# Fitting a nanobody to a DUF1653 protein

How does a binder cover exposed hydrophobic side chains while accommodating the charges and backbone groups around them? That is the problem posed by this site on a DUF1653 domain-containing protein from Megasphaera, where strands and loops mix greasy and polar surface. All structures here are predicted, and every effect on binding is computed from them rather than measured.

Target sequence: MKHYNEYVDQRGWRYQAISMIGGEPYAICYQKKPGGGWHRMKQLMVRTTLAEAQQDLDEYAANKGWTGID

Starting nanobody: QLQLQESGPGLVKPSETLSLTCTVSGGSISDDNSFWGWIRQPPGKGLEWIGHIFSGGDTLYNPSLENRVTISVDTSKNQFSLKLSSVTAADTAVYYCARAVPLRPGSRPSEVRGQGTLVTVSS

Co-folded model of the target and the binder:
């Protein structure tokens, strides 16, 4: 089964888990265009590990039918 | 060669507001690909993330501090700032400003950090 670190929604917005400045924690953030500004995904909580943040994103993306990006 | 320089008072009285400014040179704070923020290291402890500001004005703060912290940007001066209200001795730390650029999904971002400035909270 292929696993994705990043997802794109139906609007073309791209979502990934980003480490905060200085290391932990992790937040899910998105860009509305490639190379565009970063925005916080407020629907998902900040997590202390990448694995937790990625799992939250994977589950949210699956529920919304978002496309994984290799 | 991007450089970040912290400035502000090194001594703050309890209950007052800690106020620091980070001046950015060798790059533009309006860079969409970056996010800008603050970390601190209390004496004898590890680094603690305070918060940062994204392009477009969105902020994300450490939940333990979020009701006391404000990060803002002044693009005309190429600066961003930290205000931390109602300080106590526990807020004594070396404060660093930093710039981060995400490199790959799930990886640590590229980070440039200032040299740090000690702020002591004392009567």
């Amino acid at each position: 089964m292929k696993h994705y670190n990043e997802y794109v929604d139906q609007r073309g917005w791209r979502y990934q888990a980003i480490s905060m400045i200085g290391g932990e924690p992790y937040a899910i953030c998105y860009q509305k265009k490639p190379g565009g500004g970063w925005h916080r995904m407020k629907q998902l909580m900040v997590r202390t590990t990448l694995a937790e943040a990625q799992q939250d994103l994977d589950e949210y993306a699956a529920n919304k039918g978002w496309t994984g990006i290799d | 060669q991007l450089q970040l320089q912290e400035s502000g008072p090194g001594l703050v009285k309890p209950s007052e507001t800690l106020s620091l400014t980070c001046t950015v040179s060798g790059g533009s704070i309006s860079d969409d690909n970056s996010f800008w923020g603050w970390i601190r290291q209390p004496p004898g402890k590890g680094l603690e993330w305070i918060g940062h500001i994204f392009s477009g004005g969105d902020t994300l703060y450490n939940p333990s501090l979020e009701n006391r912290v404000t990060i803002s940007v002044d693009t005309s001066k190429n600066q961003f700032s930290l205000k931390l209200s109602s300080v106590t001795a526990a807020d004594t730390a070396v404060y660093y400003c930093a710039r981060a650029v995400p490199l790959r999904p799930g990886s640590r971002p590229s980070e440039v950090r200032g040299q740090g400035t000690l702020v002591t909270v004392s009567s």

Numbering runs sequentially along each chain, with no antibody scheme. At the start, the binder's framework and CDR2 surround target Met20 and Ile21, CDR2 also meets target Trp38 and Arg40, and CDR1 and CDR3 converge on target Ile18. Each step mutates the current lead, the best binder so far, and only improvements are carried forward.

## 1. Leu103Ile

Does the Leu103Ile variant hold on to the target more tightly? Seemingly not; its predicted grip stays similar. Neither side chain makes lasting contact from this CDR3 position, so moving the branch point probably changes little at the interface.

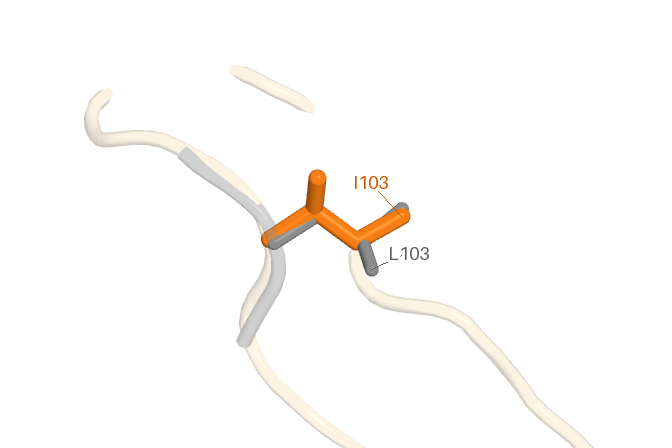
Leu103Ile, with the old side chain gray and the new one orange; target residues, blue in close-ups, are too distant to appear. Dashes in these pictures mark polar contacts in a single prediction; the text follows the consensus of the predictions, so the two can differ.

## 2. Gly37Val/Ala100Trp

Would you expect Gly37Val/Ala100Trp to help this binder engage the target? No, it is predicted to hinder engagement. Binder Gly37 grazes target Ile21 and binder Ala100 rests against it, but the variant cannot be placed reliably. Two larger side chains may crowd the space that receives this isoleucine.

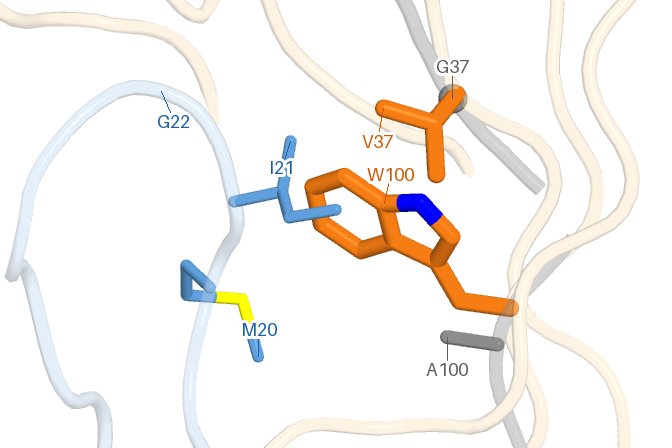
Gly37Val/Ala100Trp beside target Met20, Ile21 and Gly22.

## 3. Asn33Asp/Phe35Arg/Leu60Phe/Ala100Thr

True or false: would Asn33Asp/Phe35Arg/Leu60Phe/Ala100Thr cost the binder some binding? True, predicted binding falls, and no dependable complex emerges. In the current lead, Phe35 covers target Ile18, Leu60 fits among target Met20, Arg40 and Val46, and Ala100 meets target Ile21. Adding charge and bulk to these largely hydrophobic contacts could spoil them, though no single mutation can be blamed.

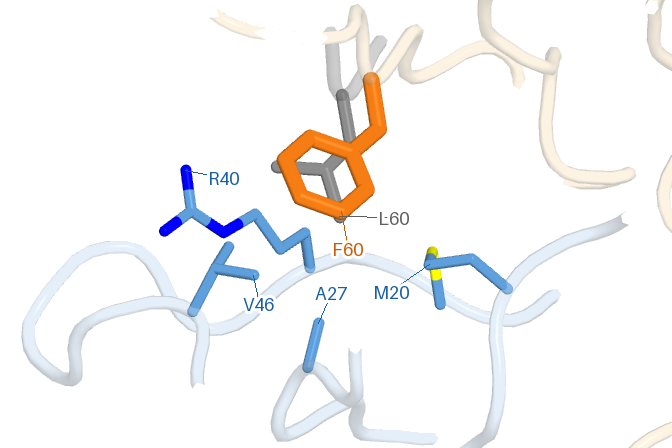
Leu60Phe among target Met20, Ala27, Arg40 and Val46.

## 4. Asp32Met/Arg104Glu/Gly106Ala/Arg108Ser

Does Asp32Met/Arg104Glu/Gly106Ala/Arg108Ser bind more tightly than the current lead? No, computed binding is essentially unchanged. Methionine lies against target Gly36 as aspartate does, and the three CDR3 positions only skim the target before and after. Such loose contact may explain why even a charge reversal is tolerated here.

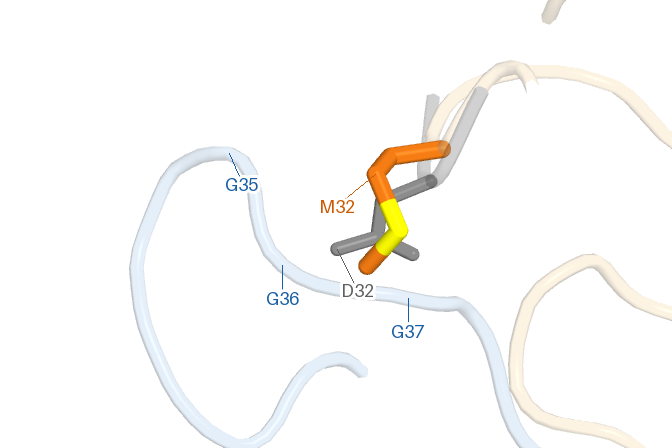
Asp32Met beside target Gly35, Gly36 and Gly37.

## 5. Gly37Tyr/Phe54Ile/Asp58Asn/Pro105Gln

Does Gly37Tyr/Phe54Ile/Asp58Asn/Pro105Gln give a firmer hold? Seemingly not; the modelled grip loosens and the binder's placement becomes uncertain. Beforehand, binder Phe54 lies against target Cys29, Trp38 and Arg40, binder Asp58 hydrogen-bonds to target His39, and binder Pro105 meets target Asn5, Glu6 and Gln16. Disturbing these contacts, or forcing tyrosine beside target Ile21, could be responsible.

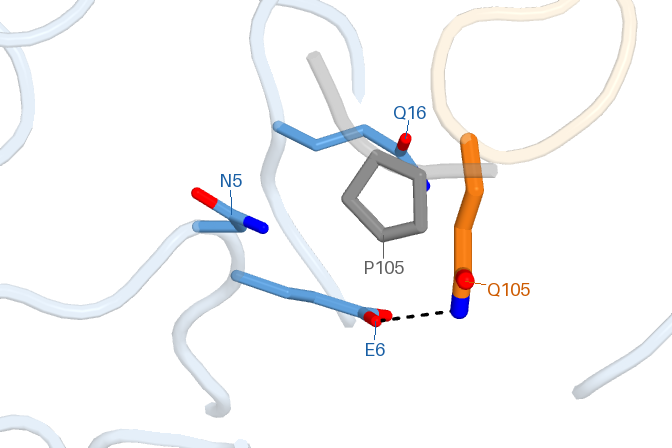
Pro105Gln with target Asn5, Glu6 and Gln16.

## 6. Ala98His

Should Ala98His help the binder engage? Yes, it is expected to help, and it joins the current lead. Both side chains touch target Ile21, but the larger histidine ring plausibly covers it better. The neighbours adjust: binder Ile39, His52 and Ala100 give up their packing against that isoleucine, binder Trp49 gains it, and binder Phe35 reaches target Met20.

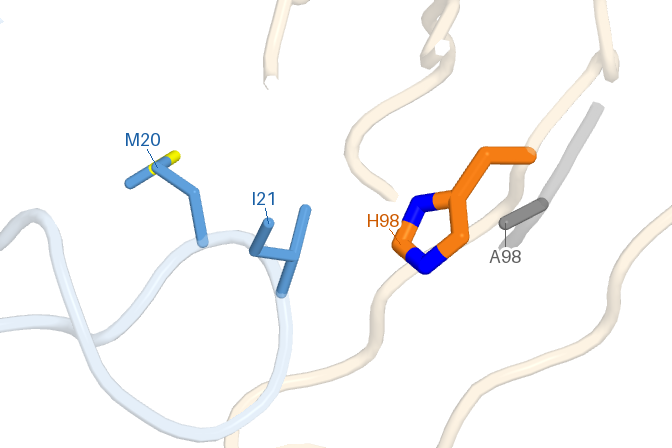
Ala98His next to target Met20 and Ile21.

## 7. Arg104Lys

True or false: would Arg104Lys sacrifice some binding? False; predicted binding is retained. Both side chains are long and positive, and both merely brush target Gln16, so there seems little to gain or lose.

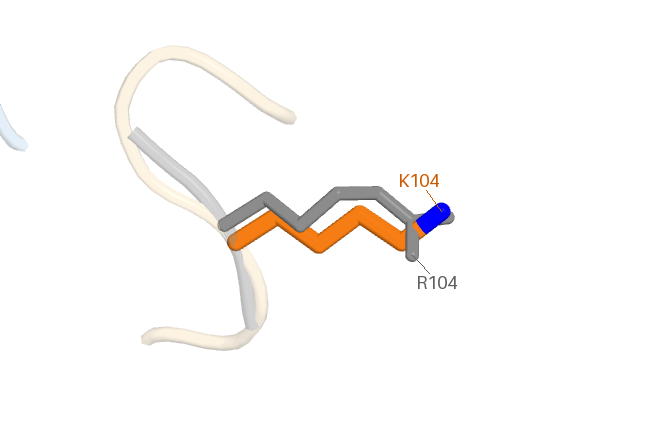
Arg104Lys, with no target residue near enough to draw.

## 8. Asp32Ala

Does the Asp32Ala variant bind more tightly than the current lead? Yes, it is predicted to, and it takes over. Aspartate presses against target Gly37, whereas alanine sits lightly along the target loop from Gly35 to Trp38. Binder Ile39 also regains target Ile21, and binder Asp58 meets target Arg40. Small size may matter as well as lost charge, since the combination containing Met32 brings no gain.

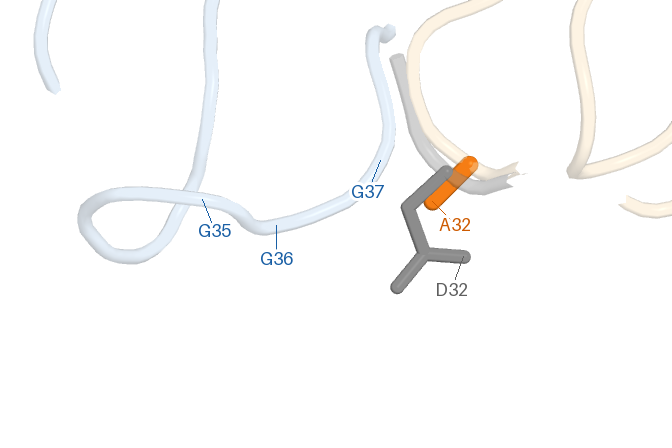
Asp32Ala along target Gly35, Gly36 and Gly37.

## 9. Asn33Tyr

Does Asn33Tyr tighten the binder's hold? Seemingly not; its computed grip loosens. Asparagine grazes target Gln31, Gly36 and Trp38, while tyrosine only grazes target Gly35 and Trp38. Binder Asp58 also loses its packing against target Arg40. The ring appears to add bulk without finding a surface to cover.

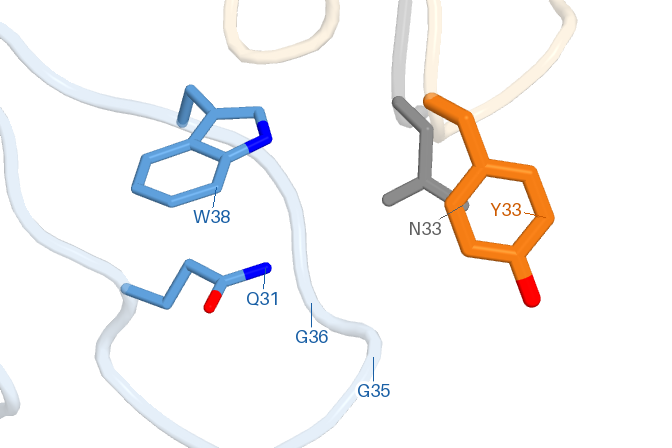
Asn33Tyr near target Gln31, Gly35, Gly36 and Trp38.

## 10. Asn33Gly/Ser34Ala/Gly106Leu/Pro109Thr

Would you expect Asn33Gly/Ser34Ala/Gly106Leu/Pro109Thr to aid engagement? Yes, by prediction it helps, and all four mutations are kept. Binder Thr109 hydrogen-bonds to the backbone of target Ser19, having donor groups that proline lacks. Binder Leu106 forfeits glycine's backbone bond to target Ala17, while the unchanged Arg104 gains a salt bridge to target Glu6. Binder positions 33 and 34 make little or no contact, so a resettled CDR3 is a plausible cause, though no mutation is isolated.

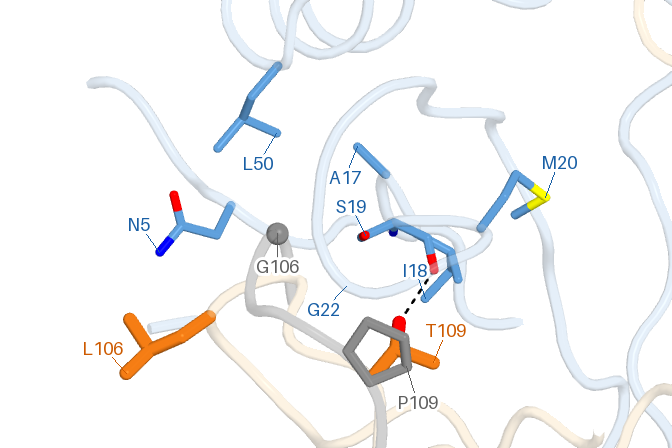
Gly106Leu/Pro109Thr with target residues including Asn5, Ala17 and Ser19.

## 11. Phe54Ile/Arg104Asn

True or false: would Phe54Ile/Arg104Asn weaken binding? True, modelled binding drops. Isoleucine keeps contact with target Trp38 and His39 but misses target Cys29 and Arg40, which the phenyl ring reaches. Asparagine loses arginine's salt bridge to target Glu6 and its hydrogen bond to target Gln31. Either shortened side chain could account for the decline.

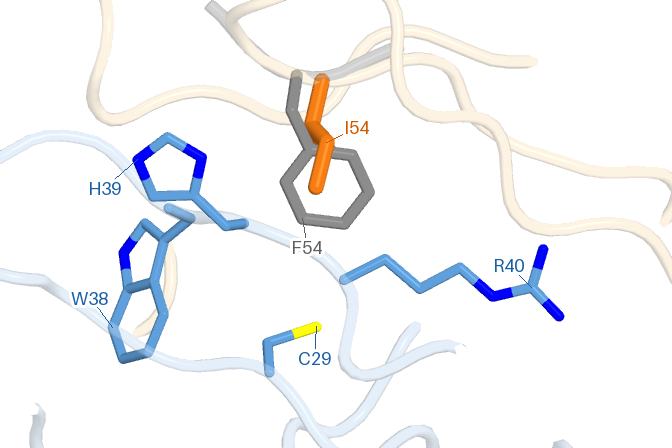
Phe54Ile among target Cys29, Trp38, His39 and Arg40.

## 12. Ser107Phe

Is Ser107Phe a tighter binder than the current lead? No, predicted binding is about the same. Serine hydrogen-bonds to the backbone of target Ala17 and touches target Leu50. Phenylalanine trades that bond for packing against target Asn5 and Ala17, and the two effects seem to cancel.

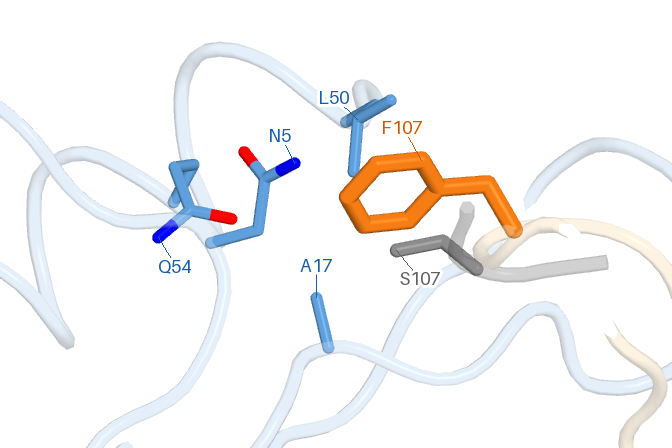
Ser107Phe with target Asn5, Ala17, Leu50 and Gln54.

## 13. His98Phe/Arg104Glu

Does His98Phe/Arg104Glu hold the target more firmly? Seemingly not; the predicted grip loosens greatly. Phenylalanine still meets target Ile21, but glutamate loses arginine's links to target Glu6 and Gln31, and the acidic Glu6 may repel it. The same reversal is tolerated in step 4, before the salt bridge exists, which suggests that its cost depends on context. Losing histidine's polar ring may also contribute.

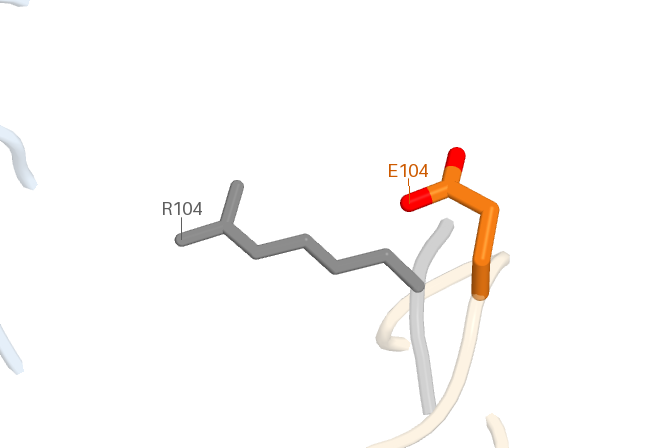
Arg104Glu, with the old binder laid onto the new pose and no target residue close enough to draw.

## 14. Phe35Tyr/Asp58Gly/Ser107Tyr/Thr109Pro

Should Phe35Tyr/Asp58Gly/Ser107Tyr/Thr109Pro improve engagement? No, it is expected to hinder it. Binder positions 107 and 109 lose their hydrogen bonds to the target backbone at Ala17 and Ser19, and binder Gly58 makes no lasting contact. Binder Tyr35 forms its own bond to the target Ser19 backbone, apparently too little compensation.

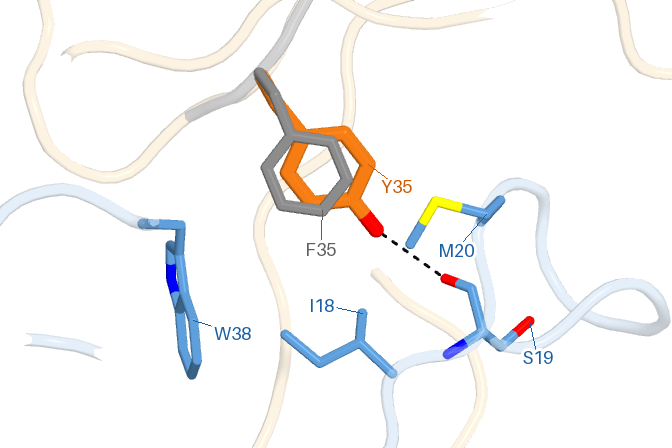
Phe35Tyr beside target Ile18, Ser19, Met20 and Trp38.

## 15. Gly33Arg/Asp58Thr/Pro102Glu/Glu111His

True or false: would Gly33Arg/Asp58Thr/Pro102Glu/Glu111His cost some binding? True, computed binding declines. Binder Pro102 spans target Ile18 and Trp38, whereas glutamate keeps only the tryptophan and brings charge to a greasy patch. Binder Thr109 also loses its bond to target Ser19. These losses may outweigh the new hydrogen bond from binder His111 to the backbone of target Gly22.

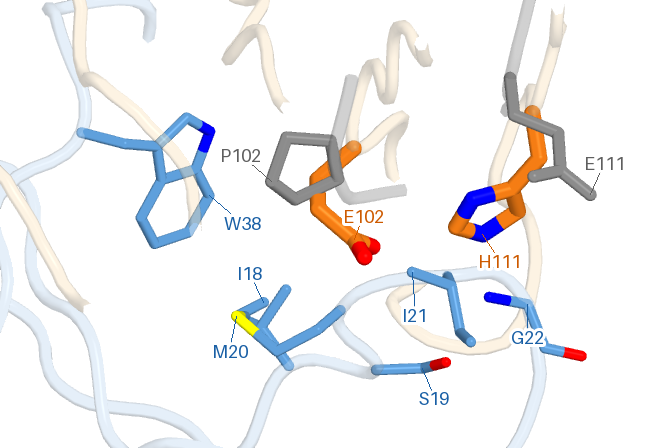
Pro102Glu/Glu111His with target Ile18 through Gly22 and Trp38.

## 16. Asp58Gly/His98Ala/Pro102Glu/Thr109Ala

Does Asp58Gly/His98Ala/Pro102Glu/Thr109Ala bind more tightly than the current lead? No; predicted binding is far weaker, with no trustworthy arrangement of the complex. The variant undoes the helpful histidine against target Ile21, removes the hydroxyl beside target Ser19, and replaces the proline over target Ile18 and Trp38. Several supports probably fail together.

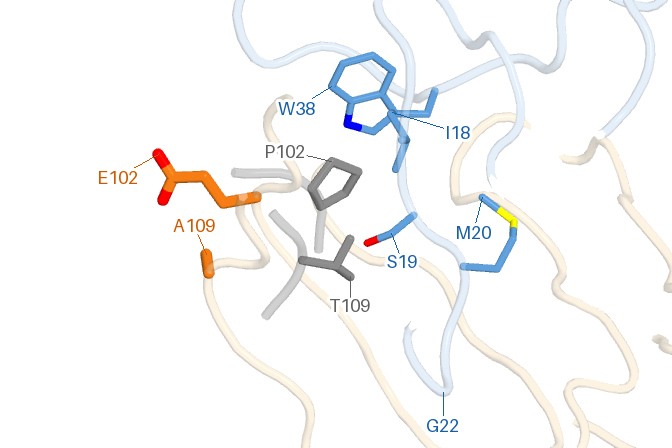
Pro102Glu/Thr109Ala near target Ile18, Ser19, Met20, Gly22 and Trp38.

## 17. Pro102Phe/Glu111Thr

Does Pro102Phe/Glu111Thr hold on more tightly? Seemingly not; the modelled grip stays similar. Phenylalanine preserves proline's contacts with target Ile18 and Trp38 and adds target Gln16. Threonine settles closer to target Ile21 than glutamate does, while binder Ile39 loses that contact. Position 102 of the binder appears to accept another nonpolar shape.

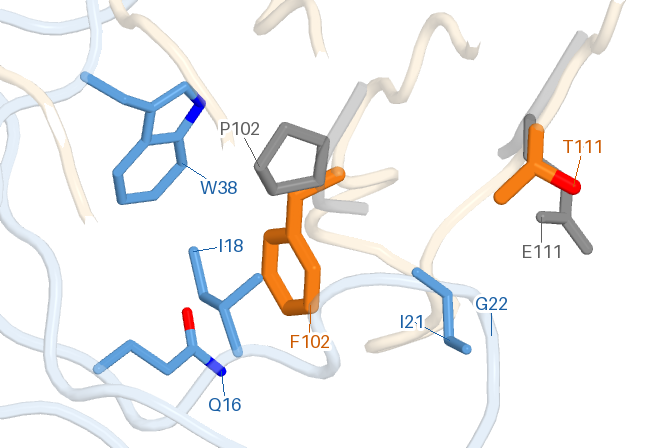
Pro102Phe/Glu111Thr with target Gln16, Ile18, Ile21, Gly22 and Trp38.

## 18. Ala100Gly/Val101Arg

Would you expect Ala100Gly/Val101Arg to help engagement? Yes, it is predicted to help, and both mutations are kept. Alanine only brushes target Met20, and neither valine nor the new residues touch the target consistently, so direct contacts do not explain the gain. The loops may shift, since the backbones of binder Ala32 and Thr59 gain hydrogen bonds to target Trp38 and Arg40, respectively.

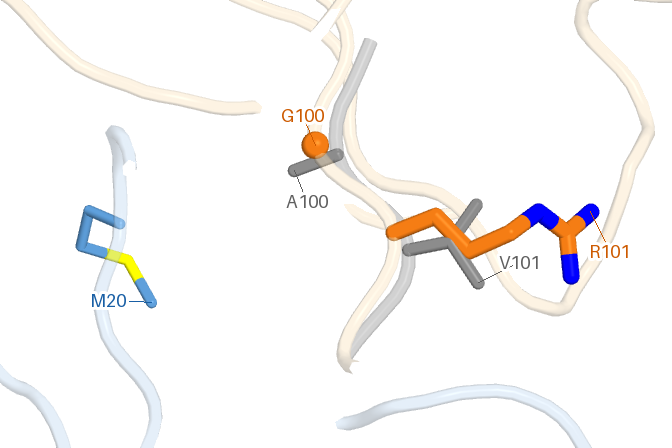
Ala100Gly/Val101Arg near target Met20.

## What does this target want from a binder?

The best design carries Asp32Ala/Asn33Gly/Ser34Ala/Ala98His/Ala100Gly/Val101Arg/Gly106Leu/Pro109Thr. Its predicted binding is far better than the starting nanobody's, although confidence in the modelled interface is moderate.

Final sequence: QLQLQESGPGLVKPSETLSLTCTVSGGSISDAGAFWGWIRQPPGKGLEWIGHIFSGGDTLYNPSLENRVTISVDTSKNQFSLKLSSVTAADTAVYYCHRGRPLRPLSRTSEVRGQGTLVTVSS

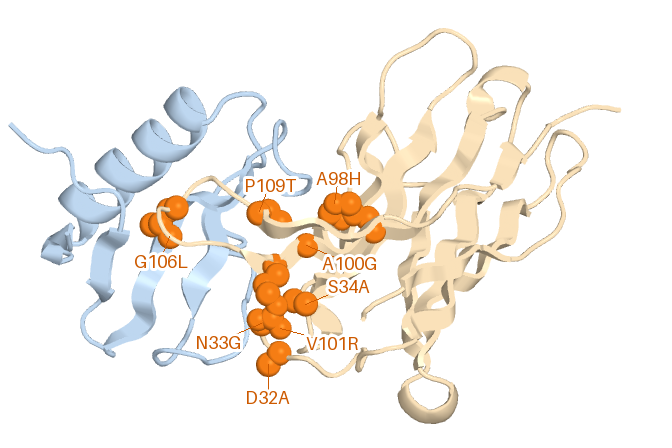
The final complex, with the target pale blue, the binder pale orange and side chains that differ from the start as orange spheres.

The predictions favor a largely hydrophobic cover for target Ile18, Met20, Ile21 and Trp38, supplied by binder Phe35, Ile39, Trp49, Phe54, Leu60 and a nonpolar residue at 102. Histidine at binder position 98 and alanine at 32 have the clearest support, because each helps on its own. Around this core, the favored designs pair binder Arg104 with target Glu6 and hydrogen-bond to the target backbone, as binder Thr109 does.

The predictions also lean toward small residues at binder positions 33, 37 and 100. They argue against charge at 35 or 102, against losing the ring at 54, and against removing the positive charge at 104 once its salt bridge has formed. Most of these cautions come from combined mutations, so they remain inferences about any one position.